# Antibody contacts on an ECF sigma factor

An arginine projects from a helix of the target into a cluster of acidic side chains on the starting antibody Fv. The target is an ECF-subfamily RNA polymerase sigma-70 factor from Actinomycetes, or possibly one domain of it.

Target sequence: MVELNRAVAVSMAQGPAAALRIVDELAAAGALSTSHLLPTVRGELLTRVGRTDEARTELERSVRLCGNERERVVLVSKLAVSDSPSRPWRPS

Starting Fv: VH: QVQLVESGGGLIQPGGSLRLSCAASGFTVSEYWMSWVRQAPGKGLEWVSVIINDSKIGYADSVKGRFTISRDNSKNTLYLQMNSLRAEDTAVYYCARVRSGELILAYWGQGTLVTVSS VL: QSALTQPPSASGSPGQSVTISCTGTSSDVEKYDDVSWYQQHPGKAPKLMIYEDSIRPSGVPDRFSGSKSGNTASLTVSGLQAEDEADYYCSSRPKGKLLLVFGGGTKLTVL

Co-folded model of the target and the binder:
Amino acid sequence: MVELNRAVAVSMAQGPAAALRIVDELAAAGALSTSHLLPTVRGELLTRVGRTDEARTELERSVRLCGNERERVVLVSKLAVSDSPSRPWRPS
Amino acid sequence: QVQLVESGGGLIQPGGSLRLSCAASGFTVSEYWMSWVRQAPGKGLEWVSVIINDSKIGYADSVKGRFTISRDNSKNTLYLQMNSLRAEDTAVYYCARVRSGELILAYWGQGTLVTVSS
Amino acid sequence: QSALTQPPSASGSPGQSVTISCTGTSSDVEKYDDVSWYQQHPGKAPKLMIYEDSIRPSGVPDRFSGSKSGNTASLTVSGLQAEDEADYYCSSRPKGKLLLVFGGGTKLTVL
């Protein structure tokens, strides 16, 4: 969880590609393997870098793991606000 | 369409070295997790290695310290450098693209045969 | 160290159902993630048939189904056809580790 919060902060400071490396390493470690939070964050980061087919796969996994739609929407909103300072990011 | 083509297999003596290549088309290899899996003649599948990114790599214990997975993004190619080869490394070697975020092997190449024999 | 145990063989007649099991060797402290199933015809590369215990990739017939209960995953092939004759492997990832384990494989024969 601490590392997931760090990825969100890195997305704000350095952009989604840098954050995606952190999240991929968490996924590789098997962290949060039963939580929808990791695939939610990864899916949004993949969307921001234009990897939309992969992003869809992750978000589908997030939906399968999530019983609480509000939690998913909140995390997506945080990532959208924290995106590149040059323009607002929107979920696709 | 996703395509993976392995090459570089052949006959090598024990203790030798060999580098396998996996040329990818239809996707950018640096954007995906990539894996090697091998199958000894008449035997089952054995996972060998996975590359997540340059600093996050997994190896099976049987190859750790002898094999190195890498990729060259300018050639869109995955590699497996195999050193200190042993008879038990004899197998067909497959490369595979990993399904996003999970160790699930969704796309496979045709395989390349490595034979380690005197 | 971690192992997934499959029966070495299974058989059925055309039109029948066959179930192949995949049981984790639990040393009581190690658990596995979701199970995937691969089909392999002689001389061919494996093909993903089931992932996340029960999900079929696009293009896999719905007569292939997967389930998991406790430490055992199952692949069921219903309406058995001659082309289903192949080797079948389960795979899973031990929790918290960056490694993949395959079962020993099951040769399915269509009689």

All structures and binding outcomes here are computer predictions, not measurements. Numbering runs sequentially along each chain and follows no antibody scheme. Each candidate is made from and compared with the template, the best design so far, and its edits carry forward only if it becomes the new template.

## The heavy-chain CDR3 tip

The first candidate changes heavy-chain glutamate 102 to glutamine, which pushes predicted binding upward. Glu102 forms a salt bridge with that arginine, target Arg61, and Gln102 still lies against it without the charge. Light-chain Asp34 and Glu52 already pair with Arg61, so another acid may be surplus. This candidate becomes the template.

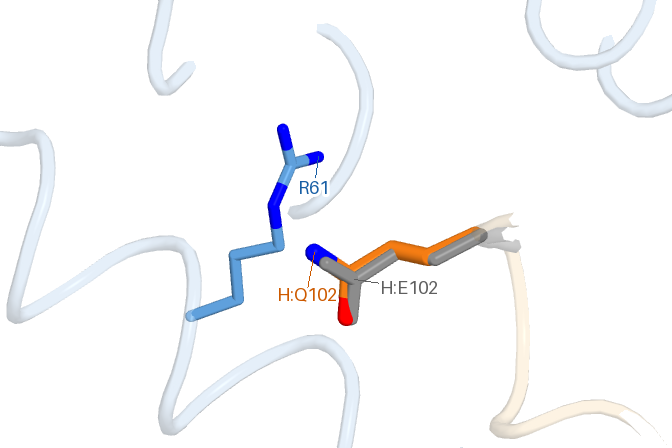
Heavy-chain glutamate 102 to glutamine beside target Arg61, with the old side chain gray, the new one orange and the target's residues blue. Throughout, dashed lines are the polar contacts of just the one model drawn; only those that persist from model to model count as bonds in the text.

For heavy-chain glutamine 102 to tryptophan, the predicted consequence is a large loss. Gln102 rests against target Arg61, whereas the tryptophan variant cannot be placed reliably on the target. The indole may be too bulky for a space that accepts glutamate and glutamine.

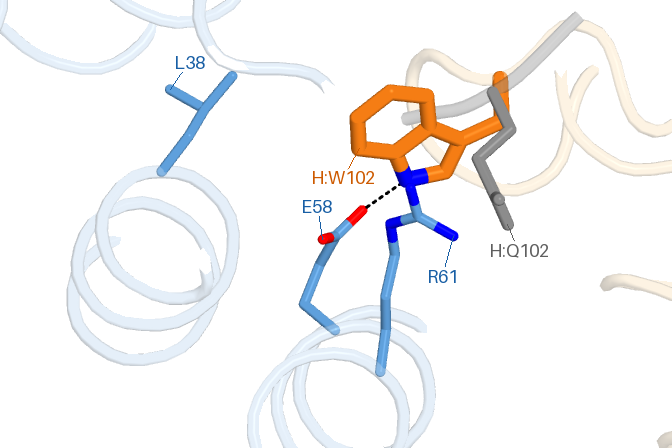
Heavy-chain glutamine 102 to tryptophan, with target Leu38, Glu58 and Arg61.

The computed call for heavy-chain glycine 101 to aspartate with light-chain aspartate 33 to glutamate is a large loss. Gly101 grazes target Ala27, Arg42 and Glu58, and Asp33, in CDR1, grazes target Ser33. No dependable complex emerges afterward. An acid near Glu58 could be repelled, but neither edit is isolated.

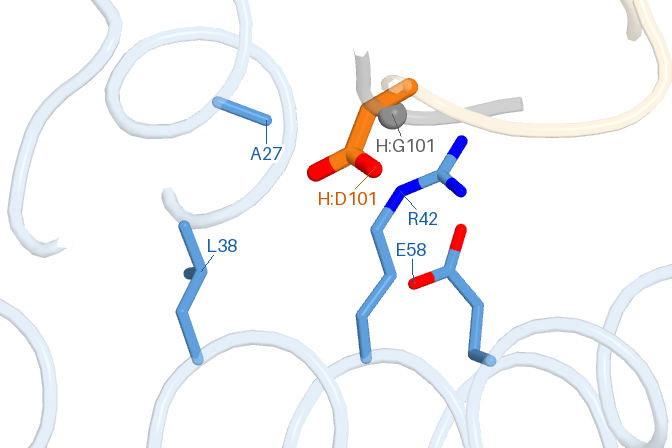
Heavy-chain glycine 101 to aspartate, with target Ala27, Leu38, Arg42 and Glu58.

With heavy-chain lysine 56 to isoleucine and glycine 101 to proline, the modelled interaction benefits. In CDR2, Ile56 keeps the lysine's contact with target Glu25 but not Ala28. Pro101 settles against target Ala27 and Arg42, which glycine hardly reaches, and may also stiffen the loop, although the credit cannot be divided between the edits.

Elsewhere, heavy-chain Trp33 and Arg99 gain hydrogen bonds to target Asp24 and Thr57 respectively, and light-chain Asp33 pairs with target Arg61. Heavy-chain Glu31 escapes the like charge of target Glu54 but loses its packing against Arg51, and heavy-chain Ile52 leaves target Asp24. Both edits enter the template.

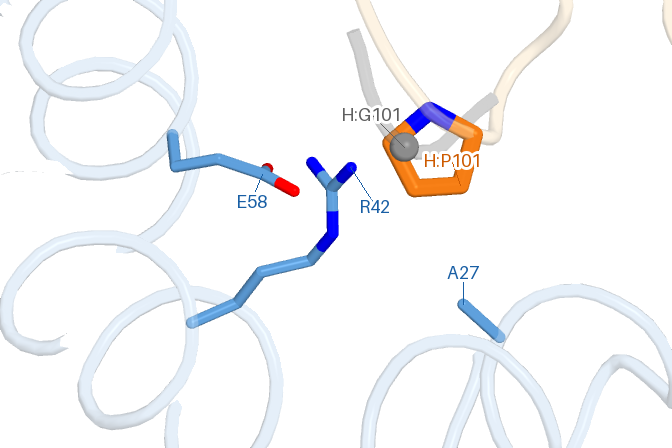
Heavy-chain glycine 101 to proline, with target Ala27, Arg42 and Glu58.

## The target's alanine patch

Changing heavy-chain tyrosine 32 to isoleucine and tryptophan 33 to asparagine appears to compromise predicted binding severely. In the template's CDR1, Tyr32 lies against target Glu54, while Trp33 covers target Asp24, Ala27 and Ala28 and donates a hydrogen bond to Asp24. The candidate has no convincing bound arrangement. Small alanines leave a flat surface that plausibly suits a broad ring.

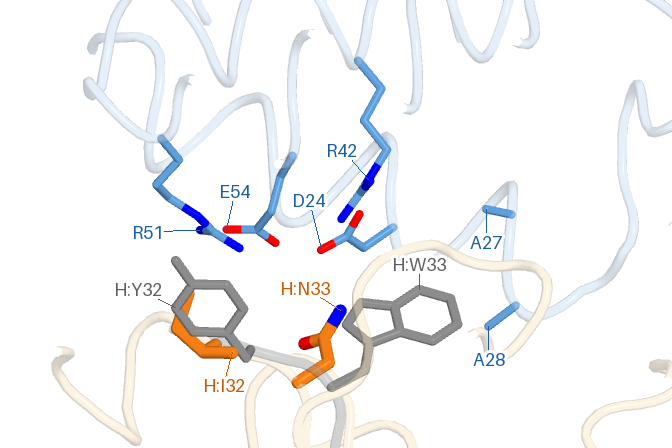
Heavy-chain tyrosine 32 to isoleucine and tryptophan 33 to asparagine, with target Asp24, Ala27, Ala28 and Glu54.

Once light-chain aspartate 33 goes to glutamate and arginine 93 to serine, the predicted interaction is badly undermined. Asp33 pairs with target Arg61, and Arg93, in CDR3, hydrogen-bonds to the backbone of target Ala27 and Ala28. With the edits, the Fv's placement becomes uncertain. Serine is probably too short to reach those carbonyls near the helix end.

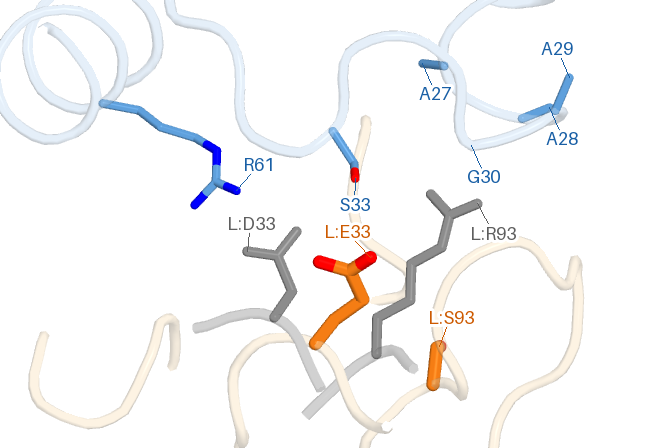
Light-chain arginine 93 to serine and aspartate 33 to glutamate, with target Ala27 through Gly30, Ser33 and Arg61.

## The light-chain loops and heavy-chain CDR1

Together, light-chain isoleucine 55 to phenylalanine and leucine 98 to alanine push predicted binding sharply downward. In CDR2, Phe55 meets target Glu60 as isoleucine does. In CDR3, Ala98 loses leucine's hold on target Ala28, and the salt bridge from light-chain Asp33 to target Arg61 also goes. Lost nonpolar cover is a possible cause.

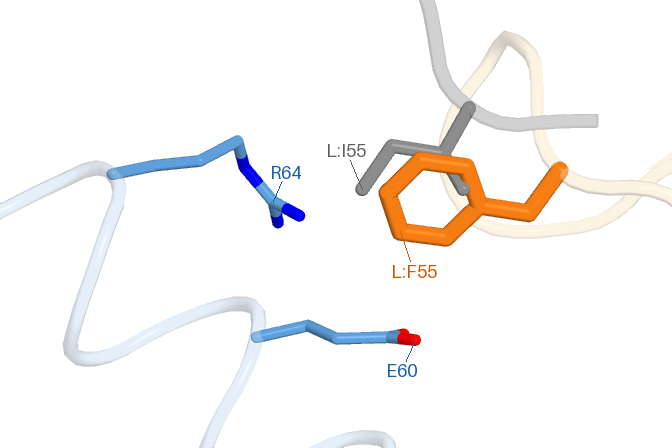
Light-chain isoleucine 55 to phenylalanine, with target Glu60 and Arg64.

Light-chain glycine 96 to tyrosine brings a large predicted loss in complex formation. Glycine skims target Ala29 and Gly30, and tyrosine adds only a faint touch on Ser33. The contacts do not explain the drop, though this CDR3 loop may need glycine's backbone freedom.

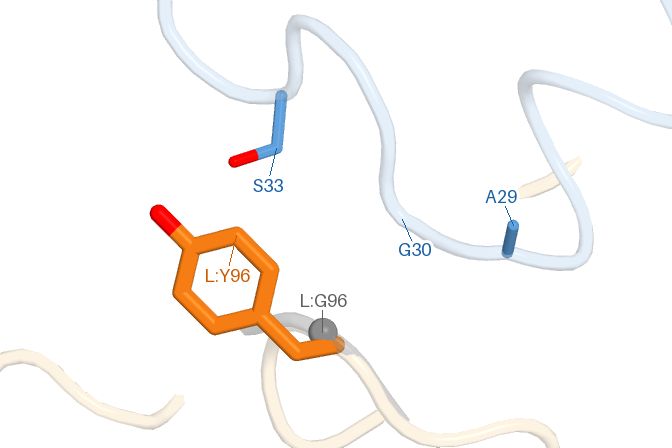
Light-chain glycine 96 to tyrosine, with target Ala29, Gly30 and Ser33.

The binding prediction for light-chain isoleucine 55 to leucine with leucine 98 to valine is a loss. Leu55 retains the contact with target Glu60, but Val98 scarcely reaches target Ala28. A milder decline than with alanine fits a need for reach at position 98, although position 55 changes in both candidates.

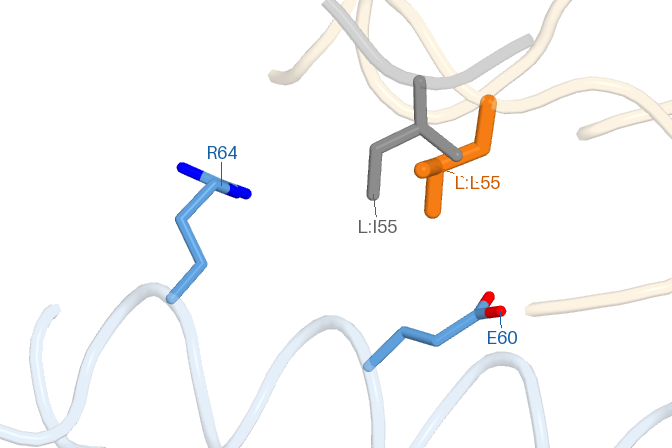
Light-chain isoleucine 55 to leucine, with target Glu60 and Arg64.

With light-chain serine 54 to isoleucine and arginine 93 to serine, the computed interaction suffers greatly. Ser54, in CDR2, has no stable target contact, while Arg93 holds the backbone of the alanine patch. No reliable complex is found, and the missing arginine is the likelier cause.

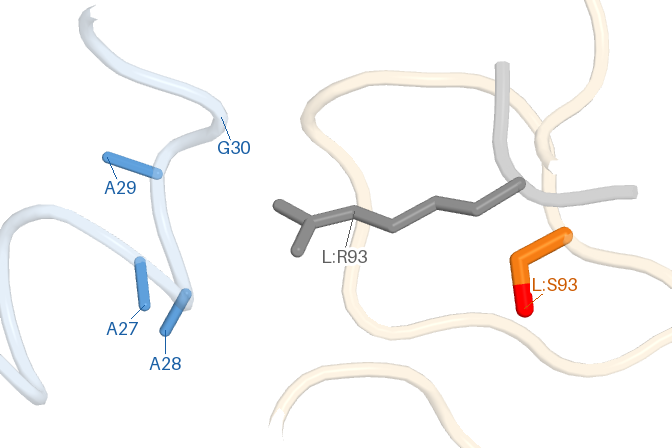
Light-chain arginine 93 to serine, with target Ala27 through Gly30.

In the model, heavy-chain tyrosine 32 to leucine with light-chain arginine 93 to histidine appears to weaken binding greatly. The edits remove the ring beside target Glu54 and the guanidinium at target Ala27 and Ala28, leaving no trustworthy pose. Histidine can donate hydrogen bonds but lacks arginine's reach. Either edit could be responsible.

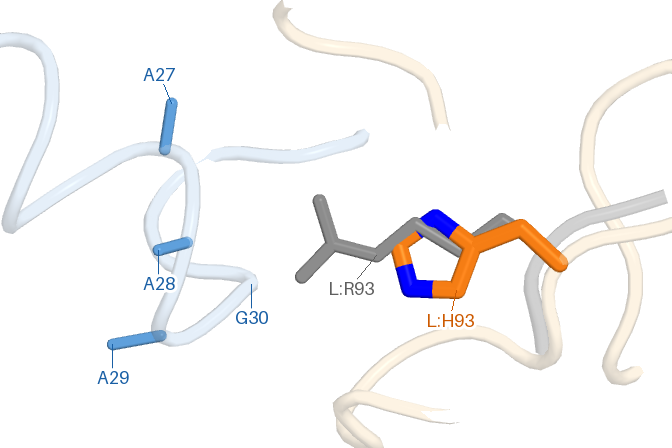
Light-chain arginine 93 to histidine, with target Ala27 through Gly30.

Once light-chain tyrosine 51 goes to phenylalanine and leucine 98 to tyrosine, the predicted interaction is severely undermined. Tyr51, a framework residue, lies on target Thr57 and hydrogen-bonds to Glu60. Phe51 has no hydroxyl for that bond and only brushes Thr57. Tyr98 still contacts target Ala28, so the missing hydroxyl at position 51 is a reasonable suspect.

Target Arg61 also loses heavy-chain Gln102 and light-chain Asp33, and target Ala27 loses heavy-chain Trp33. A new hydrogen bond from heavy-chain Ser100 to target Arg42 and new packing of light-chain Arg93 against target Ala28 evidently do not compensate.

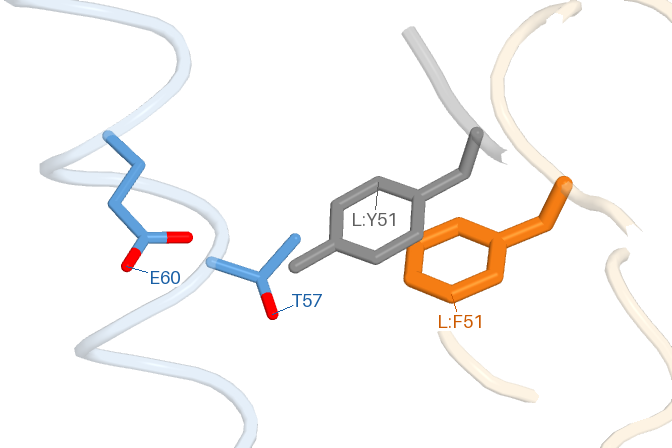
Light-chain tyrosine 51 to phenylalanine, with target Thr57 and Glu60.

Heavy-chain glutamate 31 to leucine with light-chain glycine 96 to histidine moves expected binding downward. Leu31 keeps the backbone hydrogen bond to target Arg51, and His96 skims target Ala29 and Gly30 as glycine does, plus Ser33. Heavy-chain Pro101 gains contact with target Glu58, while light-chain Asp33 loses target Arg61. The result again fits a preference for glycine at position 96, without proving it.

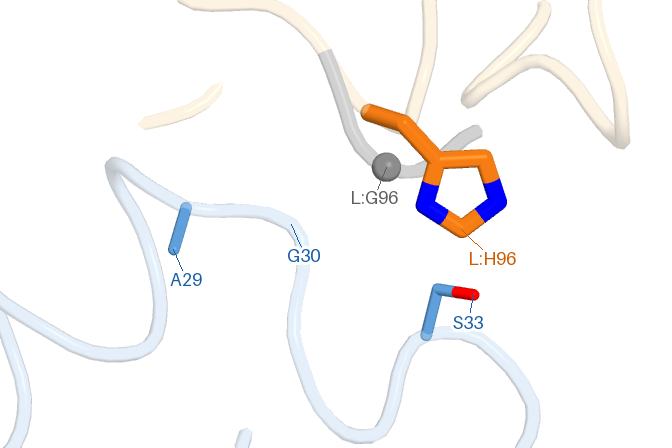
Light-chain glycine 96 to histidine, with target Ala29, Gly30 and Ser33.

## The helix around target Glu54

For heavy-chain arginine 99 to leucine with light-chain aspartate 34 to proline, the predicted consequence is a gain. Arg99, in CDR3, hydrogen-bonds to target Thr57, whereas Leu99 nestles among target Asp53, Glu54, Thr57 and Trp89. Heavy-chain Arg97 now pairs with target Asp53, and heavy-chain Ala106 meets target Trp89 and forms a backbone-to-backbone hydrogen bond with Ser92.

In light-chain CDR1, Pro34 gives up aspartate's salt bridges and only grazes target Arg61 and Arg64, and Asp33 also loses its bridge to Arg61. Engaging the target's C-terminal tail seems to outweigh these losses, though neither edit is tested alone. Both enter the template.

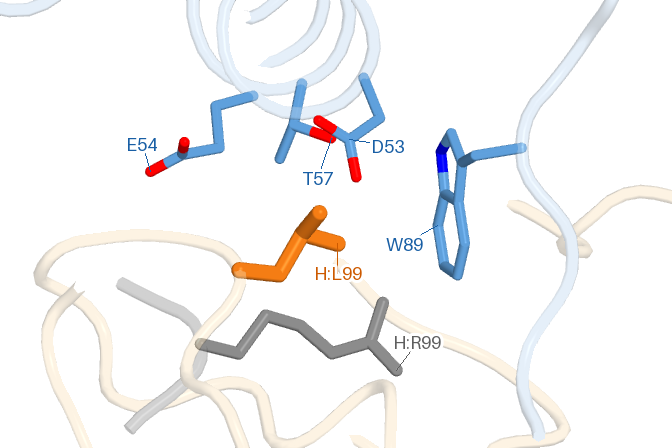
Heavy-chain arginine 99 to leucine, with target Asp53, Glu54, Thr57 and Trp89.

The computed call for heavy-chain tyrosine 32 to arginine with light-chain arginine 93 to serine is a large loss. Tyr32 now rests against target Arg51 and Glu54, and Arg93 still holds the alanine patch backbone. The candidate cannot be positioned with confidence. Arg32 might repel Arg51, but every candidate lacking Arg93 fares this way whatever its other edit.

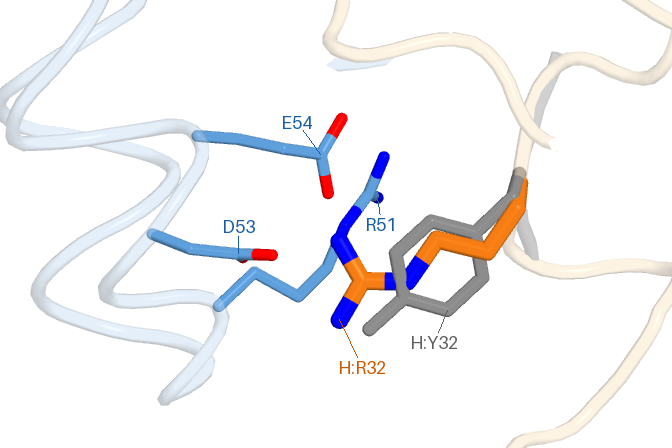
Heavy-chain tyrosine 32 to arginine, overlaid on the template's pose, with target Arg51, Asp53 and Glu54.

## Around target Asp24 and Pro88

With heavy-chain tryptophan 33 to histidine, the modelled interaction suffers. His33 keeps the hydrogen bond to target Asp24 but loses the packing across Asp24, Ala27 and Ala28. Light-chain Arg93 gains packing against Ala28, while light-chain Ser58 leaves target Pro88. This single edit suggests that the indole's breadth matters beyond its hydrogen bond.

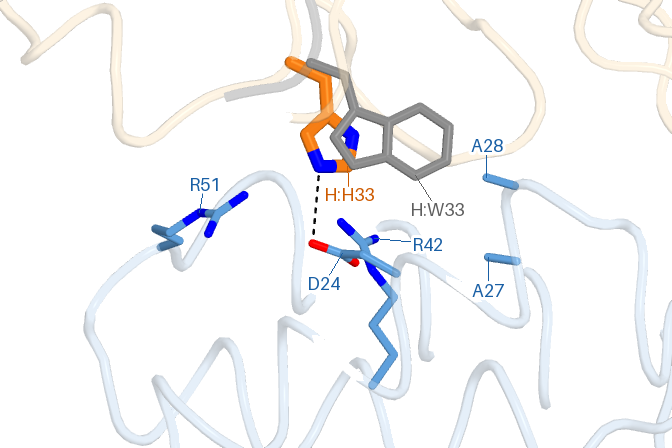
Heavy-chain tryptophan 33 to histidine, with target Asp24, Ala27, Ala28, Arg42 and Arg51.

Once light-chain serine 58 is changed to lysine, the predicted interaction stays about as it is in the template. Ser58, in CDR2, touches target Pro88, while Lys58 finds no lasting partner. Heavy-chain Arg97 loses its salt bridge to target Asp53, and light-chain Tyr51 loses target Trp89, apparently at little cost. The template keeps serine.

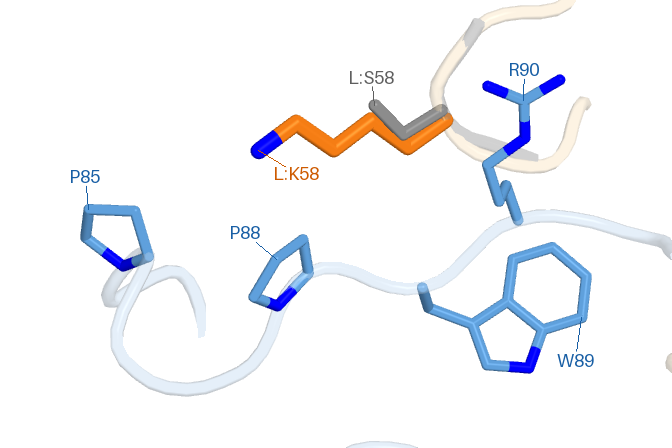
Light-chain serine 58 to lysine, with target Pro85, Pro88, Trp89 and Arg90.

## The whole interface

The best design is predicted to bind far better than the start, with a confidently modelled interface. It carries heavy-chain lysine 56 to isoleucine, arginine 99 to leucine, glycine 101 to proline and glutamate 102 to glutamine, plus light-chain aspartate 34 to proline.

Final Fv: VH: QVQLVESGGGLIQPGGSLRLSCAASGFTVSEYWMSWVRQAPGKGLEWVSVIINDSIIGYADSVKGRFTISRDNSKNTLYLQMNSLRAEDTAVYYCARVLSPQLILAYWGQGTLVTVSS VL: QSALTQPPSASGSPGQSVTISCTGTSSDVEKYDPVSWYQQHPGKAPKLMIYEDSIRPSGVPDRFSGSKSGNTASLTVSGLQAEDEADYYCSSRPKGKLLLVFGGGTKLTVL

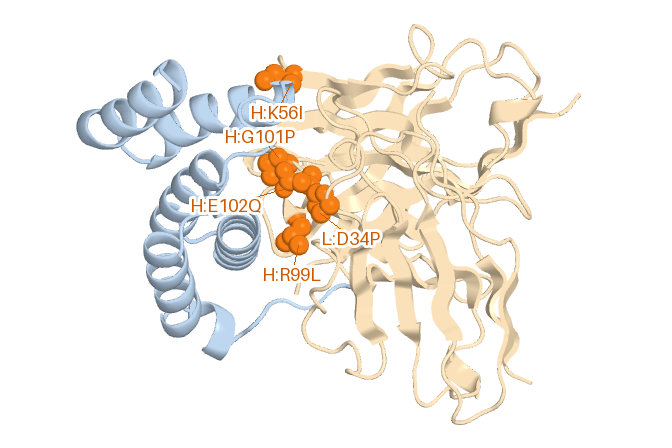
The final complex, with the target pale blue, the binder pale orange and side chains that differ from the start as orange spheres.

At the target's alanine patch, the predictions favor a broad aromatic ring at heavy-chain 33 and the long hydrogen-bond donor arginine at light-chain 93, although the latter is only ever edited in pairs. In heavy-chain CDR3 they favor uncharged side chains of modest size despite the charged target surface: Leu99 between the target's helix and Trp89, Pro101 against target Ala27 and Arg42, and Gln102 along target Arg61.

The favored design meets target Arg61 and Arg64 with light-chain acids, chiefly Glu52, joined by Asp33 and Asp53 at Arg64. It keeps tyrosine at heavy-chain 32, against target Arg51 and Glu54, and at light-chain 51, whose hydroxyl reaches target Glu60. The target's tail lies along heavy-chain Ala106 through Trp108 and light-chain Leu48 and Pro57.

The predictions argue most directly against tryptophan at heavy-chain 102, a smaller ring at heavy-chain 33 and a bulky replacement for light-chain Gly96. On the weaker evidence of paired edits, they also discourage an acid at heavy-chain 101, shortening light-chain Leu98, and replacing either of those tyrosines.